# An antibody Fv against a Roseovarius DUF6455 protein

The target is a DUF6455 domain-containing protein from Roseovarius, possibly just one domain of it.

Target sequence: MTNVTFKKHADLVDRMANTLGVDLEEVMMEGRMTMDQLGDAVLSCTGCSCPGDCETWLAARQGSADEAPDYCRNADMLVRLREGKTA

Starting design: VH: EVQLVESGGGLVQPGGSLRLSCVASGLTSRAYTMSWVRQAPGKGLEWVSAIIEFPGNIYYSDSVKGRFTISRDSSMNTLYLQMDSLRVEDTAVYFCARSIITIAYSLFPPDIEFDYWGQGTLVTVSS VL: QSVVTQPPSVSAAPGQKVTISCSGGSFVIGDNYVSWYQQLPGTAPKLLIYDDSKRPSGIPDRFSGSKSGTSATLDITGLQTGDEADYYCGTYDDRRNENVFGGGTKLTVL

Predicted complex (target, then binder):
Amino acid sequence: MTNVTFKKHADLVDRMANTLGVDLEEVMMEGRMTMDQLGDAVLSCTGCSCPGDCETWLAARQGSADEAPDYCRNADMLVRLREGKTA
Amino acid sequence: EVQLVESGGGLVQPGGSLRLSCVASGLTSRAYTMSWVRQAPGKGLEWVSAIIEFPGNIYYSDSVKGRFTISRDSSMNTLYLQMDSLRVEDTAVYFCARSIITIAYSLFPPDIEFDYWGQGTLVTVSS
Amino acid sequence: QSVVTQPPSVSAAPGQKVTISCSGGSFVIGDNYVSWYQQLPGTAPKLLIYDDSKRPSGIPDRFSGSKSGTSATLDITGLQTGDEADYYCGTYDDRRNENVFGGGTKLTVL
Repeated sequence: MTNVTFKKHADLVDRMANTLGVDLEEVMMEGRMTMDQLGDAVLSCTGCSCPGDCETWLAARQGSADEAPDYCRNADMLVRLREGKTA
Repeated sequence: EVQLVESGGGLVQPGGSLRLSCVASGLTSRAYTMSWVRQAPGKGLEWVSAIIEFPGNIYYSDSVKGRFTISRDSSMNTLYLQMDSLRVEDTAVYFCARSIITIAYSLFPPDIEFDYWGQGTLVTVSS
Repeated sequence: QSVVTQPPSVSAAPGQKVTISCSGGSFVIGDNYVSWYQQLPGTAPKLLIYDDSKRPSGIPDRFSGSKSGTSATLDITGLQTGDEADYYCGTYDDRRNENVFGGGTKLTVL
């Protein structure tokens, strides 16, 4: 797995979070998500078979949506974070 | 507007020490990397060191590891480069540079994505 | 010995196009994002391109970046005399675990 691939999926995780109303910077600063948990989220995203569909979905949303696509492996975690919970 | 201002450069003899400062203003994000990048007279750019603001990871090029120490004072928005055991080949203009990154990029060694640069401070190492 | 190679100079007339290459191995250009910087004489560098092909706000679209395999490219179209500068690519070197710049390319606008 290349650094480009990991960084690409880190970007997808951040963009998905922002689209769902989750500010990962704030979540991390508040201690609701650890660096290890952030790493696990990125790694889980690299296992996704639909990154192209994800990019298209994100572009179509113009930065806002109530729900993640059904294939997003981080959807449950992001919903918990949006609700003020821990990851 | 983000501004970076370096100071502390000057003339020093080989084996000597200097401490550079970079004062940052206009900062609006906590997810950023601060770096030192140097340029010897008439030469290209060389990355020296970086610190990721959160969680605080620090990185050095092999050319300075063990001799230079990067640090920061978060209360003063100031980045430091302590340079010990200076050599003639350390002669350069030293730039302070900042990158705004997604928090997830903190999982990796910092990429070169320097969107803000200071004007540089000259360090001359000469006997 | 830079692990990332750029041509030392390029030139073209105003209004024309230039292409500046940035070449390395898979452990640098192939595996890692490339950024590009413009350095006007006597000034600090300025970010032109990041993540291979993205432009920061305020950079006109006549500057574009791309990457194929182990070679990255900066294209500048509609050349202006104000584009005369040194241009650097930057990336990460997996083997050395450090950030690296190319040796720089001097652009002359004739």

The heavy chain (HC) and light chain (LC) are each numbered sequentially. All structures and outcomes are computed, with each effect resting on a prediction model's assessment of the interface rather than a measurement.

At the start, HC CDR-H3 lies across a helical face that includes target Lys7, Ala10, Asp14, Met35 and Leu38. CDR-H1 and CDR-H2 reach target Glu25, Met28 and Met29, while the LC meets the target's N-terminus. Each variant is made from, and compared with, the parent, meaning the best design so far.

## CDR-H3 and the helical face

Q: What happens with HC Arg30 to Gln in CDR-H1 and HC Phe108 to Trp in CDR-H3?

A: Predicted binding is about unchanged, so the parent stays. HC Gln30 gives up arginine's contacts with target Glu25 and Met29. HC Trp108 still rests on target Phe6 and Lys7 and also reaches Val42, suggesting room for a larger ring.

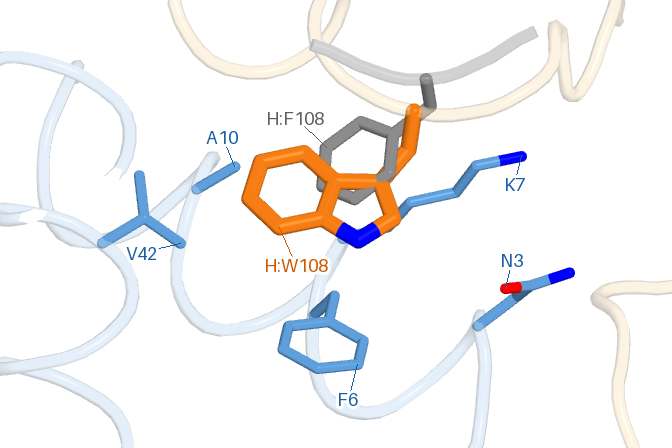
HC Phe108 to Trp near target Phe6, Lys7 and Val42, with the old side chain gray, the new one orange and target residues blue. Here and below, any dashes link polar atoms that lie close in one sampled model; only those that persist from model to model count as bonds in the text.

Q: What about HC Tyr105 to Arg with HC Leu107 to Val, both in CDR-H3?

A: The pair is predicted to boost binding greatly, and becomes the parent. HC Tyr105 lay against target Lys7 and Ala10, whereas arginine forms a salt bridge with target Asp11. HC Val107 keeps leucine's hydrophobic contact with target Met35 and Leu38. The charge pairing is a plausible cause, though neither mutation is tested alone.

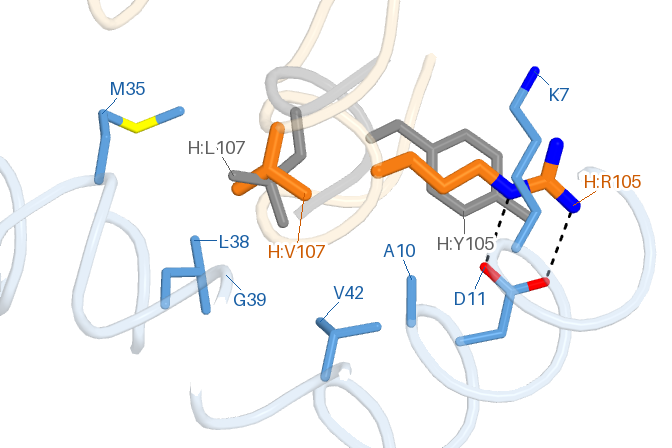
HC Tyr105 to Arg and Leu107 to Val, with target Asp11, Met35 and Leu38.

Q: How do HC Phe108 to Glu and HC Pro109 to Asp fare?

A: This variant is far less likely to bind, by the model, which cannot place it reliably. In the parent, HC Phe108 covers target Phe6, Lys7 and Val42, and HC Pro109 grazes Lys7. Acids probably suit this largely nonpolar patch poorly, and losing proline may loosen the loop.

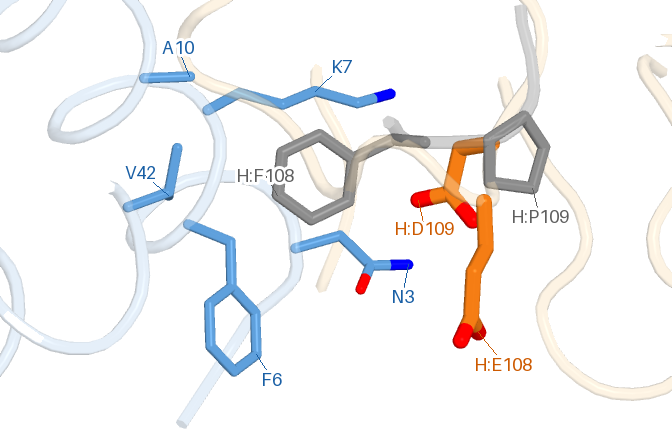
HC Phe108 to Glu and Pro109 to Asp, laid onto the parent's pose near target Phe6, Lys7 and Val42.

Q: And isoleucine twice, HC Arg105 to Ile and HC Val107 to Ile?

A: Binding is predicted to be much weaker. HC Ile105 trades the salt bridge with target Asp11 for packing against Lys7 and Ala10. HC Ile107 touches the same target residues as valine, so the lost bridge is the likelier explanation.

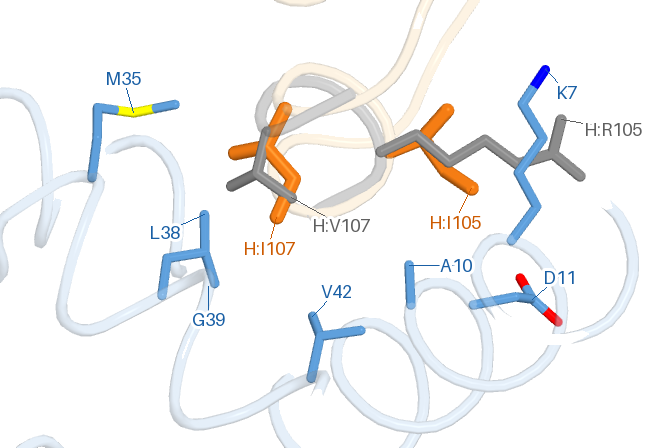
HC Arg105 to Ile and Val107 to Ile, with target Lys7, Ala10, Asp11, Met35 and Leu38.

Q: What follows from HC Arg30 to Leu, Val107 to Tyr, Pro109 to Glu and Asp111 to Glu?

A: Together they are predicted to impair binding severely. HC Leu30 still meets target Glu25 and Met29, and HC Glu111 preserves the salt bridge to target Lys7. However, HC Tyr107 leaves target Leu38, and HC Glu109 makes no lasting contact. The bulky ring or the missing proline could be responsible.

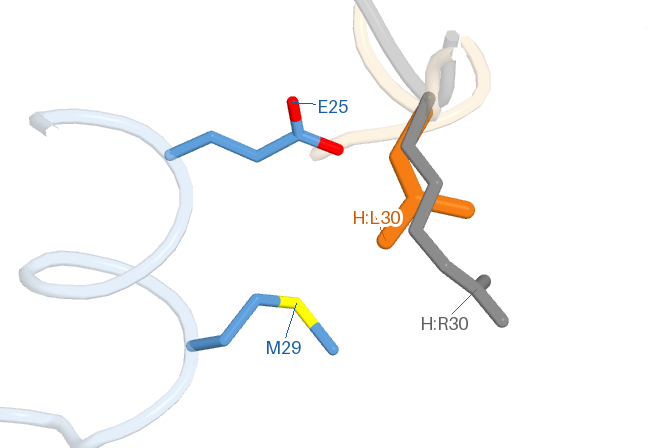
HC Arg30 to Leu beside target Glu25 and Met29.

## CDR-L1 and the flanks of CDR-H3

Q: What do HC Glu113 to Asp in CDR-H3 and LC Asp31 to Ser in CDR-L1 do?

A: They are predicted to improve binding, and both carry forward. LC Ser31 retains the backbone hydrogen bonds with target Asn3 and Val4 but loses aspartate's other bonds to Asn3. Neither acid at HC 113 steadily touches the target. HC Ala31 and Pro109 gain backbone bonds to target Glu25 and Lys7 respectively, but the mutated residues' own contacts do not explain the gain.

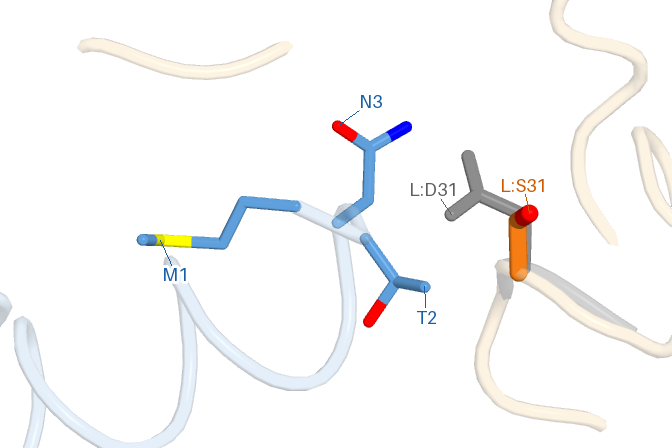
LC Asp31 to Ser beside target Met1, Thr2 and Asn3.

Q: What if HC Ile103 to Val, Arg105 to Tyr and Asp111 to Met accompany LC Gly30 to Arg?

A: The variant is predicted to bind more weakly. HC Val103 keeps contact with target Leu24 and Glu25, and LC Arg30 finds no steady partner. HC Tyr105 hydrogen-bonds to target Asn3, but the salt bridges from HC 105 to target Asp11 and HC 111 to target Lys7 disappear. HC Asp113 now pairs with Lys7, perhaps compensating in part.

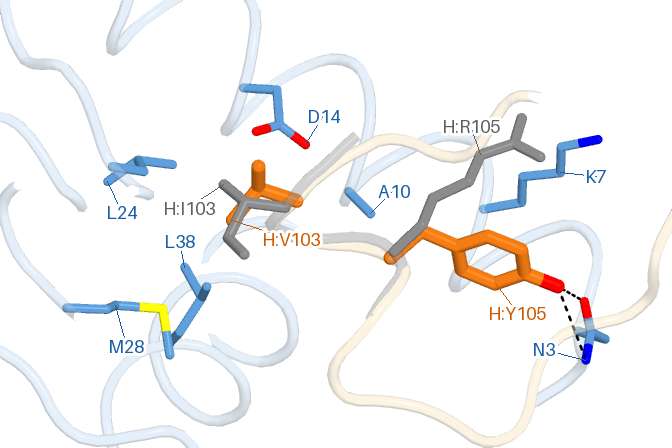
HC Arg105 to Tyr and Ile103 to Val, with target Asn3, Lys7, Ala10 and Leu24.

Q: How does the model treat HC Pro109 to Ala with LC Tyr33 to Trp?

A: It finds the variant much less likely to bind. LC Trp33 adds target Lys8 to tyrosine's contacts with Val4 and Lys7. Yet HC Ala109 lacks proline's backbone bond to target Lys7, and HC Phe108 slips off that lysine. The loop may need proline's rigidity, although the larger LC ring could also interfere.

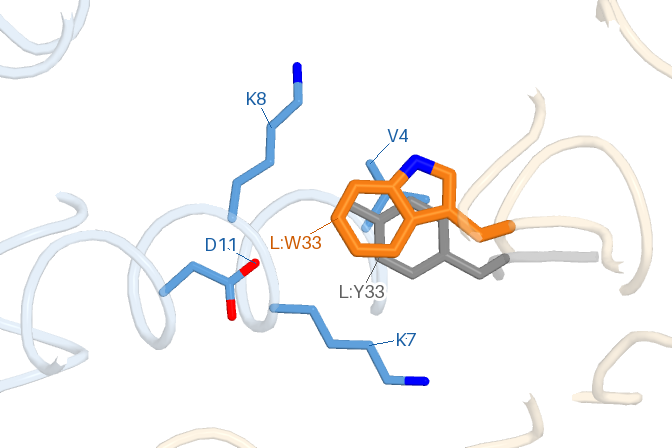
LC Tyr33 to Trp among target Val4, Lys7, Lys8 and Asp11.

## CDR-H1 and the middle of CDR-H3

Q: What comes of HC Arg30 to Ser, Ser106 to Ile and Val107 to Leu, plus LC Ser31 to Asp?

A: They are predicted to diminish binding. HC Ser30 gains hydrogen bonds to target Glu25, HC Ile106 settles against target Met35, and LC Asp31 adds a bond to target Asn3. HC Leu107 holds target Met35 and Leu38 but loses Gly39. These mostly added contacts do not account for the decline.

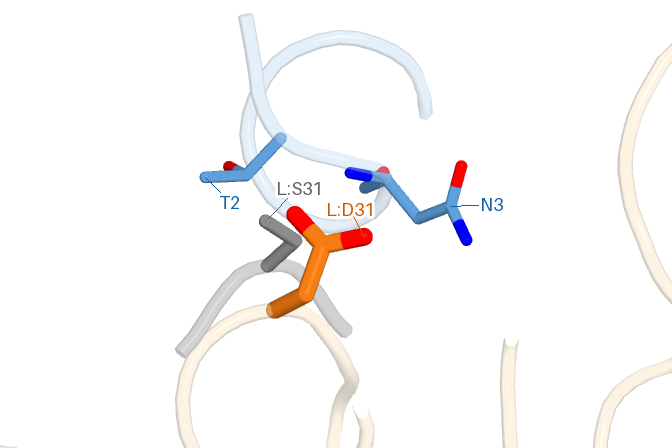
LC Ser31 to Asp next to target Thr2 and Asn3.

Q: What about HC Arg30 to Gly, Thr102 to Gly and Asp111 to Gly, with LC Ser31 to Asp?

A: Much weaker binding is predicted. Contacts at HC 30 and LC 31 hardly change, but HC 102 leaves target Asp14 and HC 111 loses its salt bridge with target Lys7. The glycines may also make CDR-H3 too flexible.

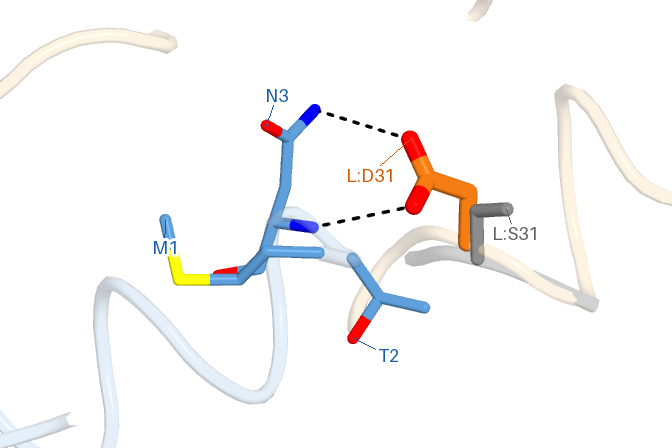
LC Ser31 to Asp with target Met1, Thr2 and Asn3.

Q: How do HC Arg105 to Leu and HC Val107 to Leu compare with the parent?

A: They are predicted to impair binding sharply. Like isoleucine, HC Leu105 lies against target Lys7 and Ala10 and cannot pair with Asp11. HC Leu107 stays on target Met35 and Leu38 but not Gly39. Nonpolar packing again seems a poor substitute for the charge.

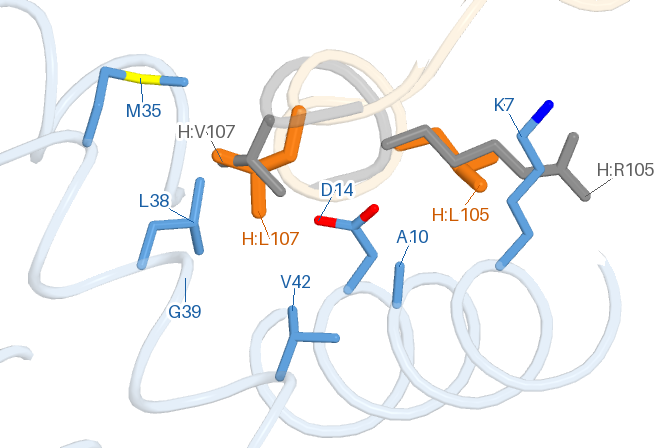
HC Arg105 to Leu and Val107 to Leu, with target Lys7, Ala10, Met35 and Leu38.

Q: And HC Ala31 to Leu, Ile100 to Lys and Ile103 to Pro, with LC Ser31 to Asp?

A: This variant is predicted to bind more tightly, and becomes the parent. HC Leu31 exchanges a backbone bond to target Glu25 for packing on Glu25 and Met29. HC Pro103 adds target Asp14 to its contacts with Leu24 and Glu25, and may stiffen the loop. LC Asp31 regains its bonds to target Asn3, while HC 100 still has no steady contact. No single mutation can be credited.

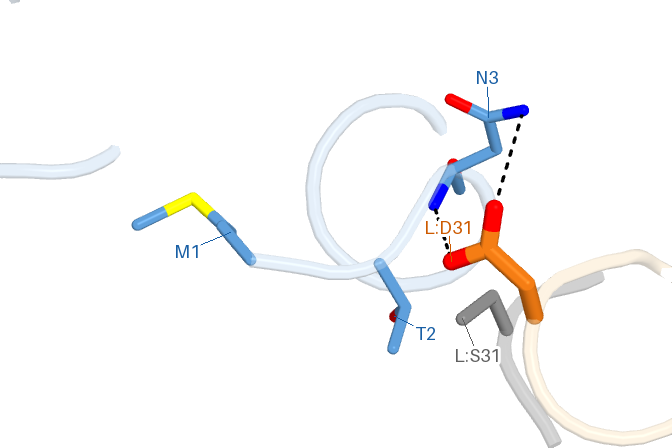
LC Ser31 to Asp alongside target Met1, Thr2 and Asn3.

## Around target Lys7, Asp11 and Asp14

Q: What is the effect of HC Ala104 to Ile and HC Asp111 to Asn?

A: A large drop in binding is predicted. HC Ala104 nestles against target Ala10, Val13 and Leu38, its backbone bonded to Asp14. Isoleucine loses that bond and shifts toward target Leu24, suggesting a tight space. Neutral HC Asn111 also forfeits the salt bridge with target Lys7.

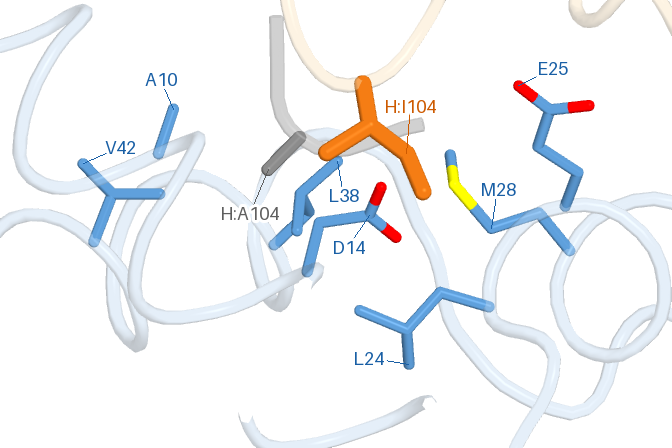
HC Ala104 to Ile among target Ala10, Asp14, Leu24 and Leu38.

Q: What about HC Ser29 to Arg in CDR-H1 with HC Phe108 to Tyr?

A: By the model, the variant is about as likely to bind as the parent, which stays. HC Ser29 only brushed target Glu25, and arginine makes no lasting contact. HC Tyr108 covers target Phe6, Lys7 and Val42 as phenylalanine does, so the hydroxyl appears tolerated.

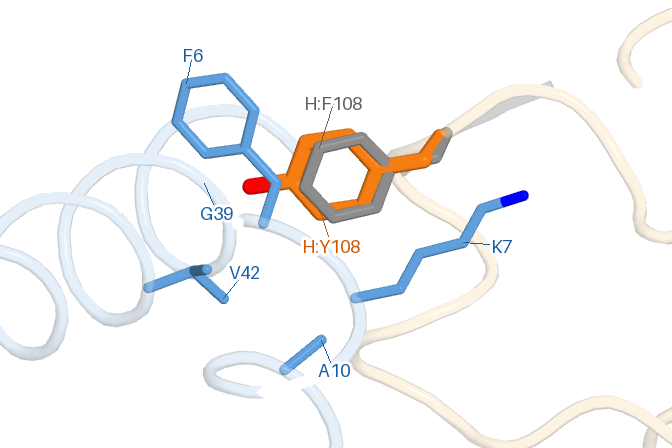
HC Phe108 to Tyr with target Phe6, Lys7 and Val42.

Q: What happens on restoring the starting residues with HC Arg105 to Tyr and HC Val107 to Leu?

A: The reversal is predicted to diminish binding. HC Tyr105 touches target Lys7, Ala10 and Asp11 without a salt bridge. HC Leu107 extends to target Gly39 and Val42, while HC Phe108 loses Val42. Broader packing apparently does not replace the charge pair.

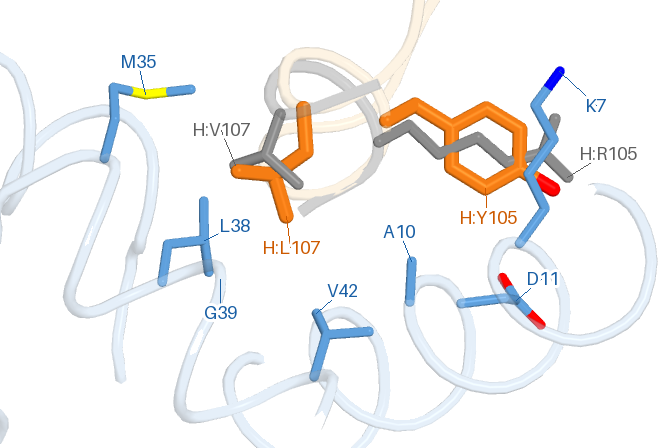
HC Arg105 to Tyr and Val107 to Leu, with target Lys7, Asp11, Leu38 and Val42.

Q: How do HC Pro109 to Met and LC Tyr33 to His fare?

A: The model makes this variant far less likely to bind, and its pose shifts. HC Met109 touches target Lys7 without proline's backbone bond. LC His33 leaves target Val4 and Lys7 to hydrogen-bond with Asp11. Either mutation could disturb how the loops enclose target Lys7.

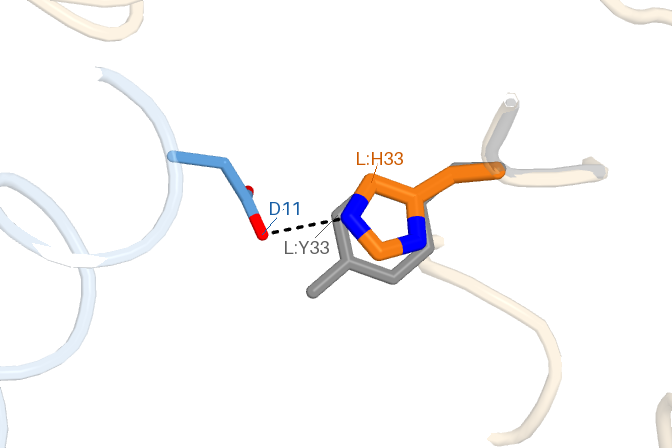
LC Tyr33 to His near target Asp11, with the parent laid onto the new pose.

## The whole interface

The best design carries HC Leu31, Lys100, Pro103, Arg105, Val107 and Asp113, with the LC back at its starting sequence. It is predicted to bind far more tightly than the start, with a confidently modelled interface.

Final design: VH: EVQLVESGGGLVQPGGSLRLSCVASGLTSRLYTMSWVRQAPGKGLEWVSAIIEFPGNIYYSDSVKGRFTISRDSSMNTLYLQMDSLRVEDTAVYFCARSKITPARSVFPPDIDFDYWGQGTLVTVSS VL: QSVVTQPPSVSAAPGQKVTISCSGGSFVIGDNYVSWYQQLPGTAPKLLIYDDSKRPSGIPDRFSGSKSGTSATLDITGLQTGDEADYYCGTYDDRRNENVFGGGTKLTVL

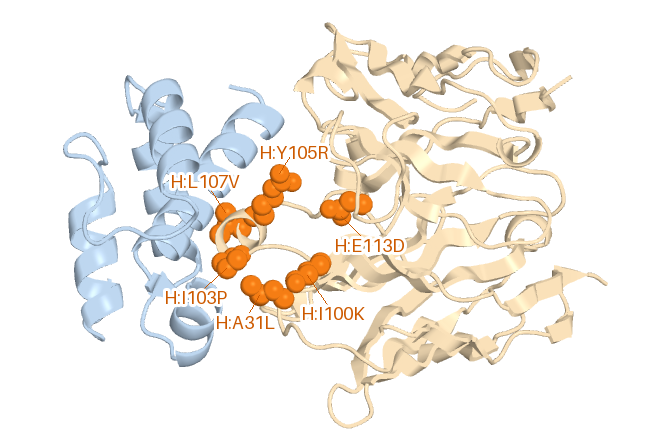
The final complex, with the target pale blue, the binder pale orange and side chains that differ from the start as orange spheres.

Because mutations came in groups, preferences at single positions are inferences. The predictions favor a CDR-H3 with complementary charges: HC Arg105 for target Asp11 and HC Asp111 for target Lys7. They also favor small HC Ala104 near target Ala10 and Asp14, compact HC Val107 on target Met35 and Leu38, an aromatic at HC 108 over target Phe6 and Val42, and proline at HC 109.

At the edges, HC Leu31 and Pro103 pack around target Glu25, and LC Tyr33 covers target Val4 and Lys7. LC 31 bonds to the target's N-terminal backbone as either aspartate or serine.

The predictions argue against uncharged residues at HC 105 or 111, bulk at HC 104, acids at HC 108 and 109, and replacing HC Pro109 or LC Tyr33. Extra contacts alone do not reliably improve predicted binding.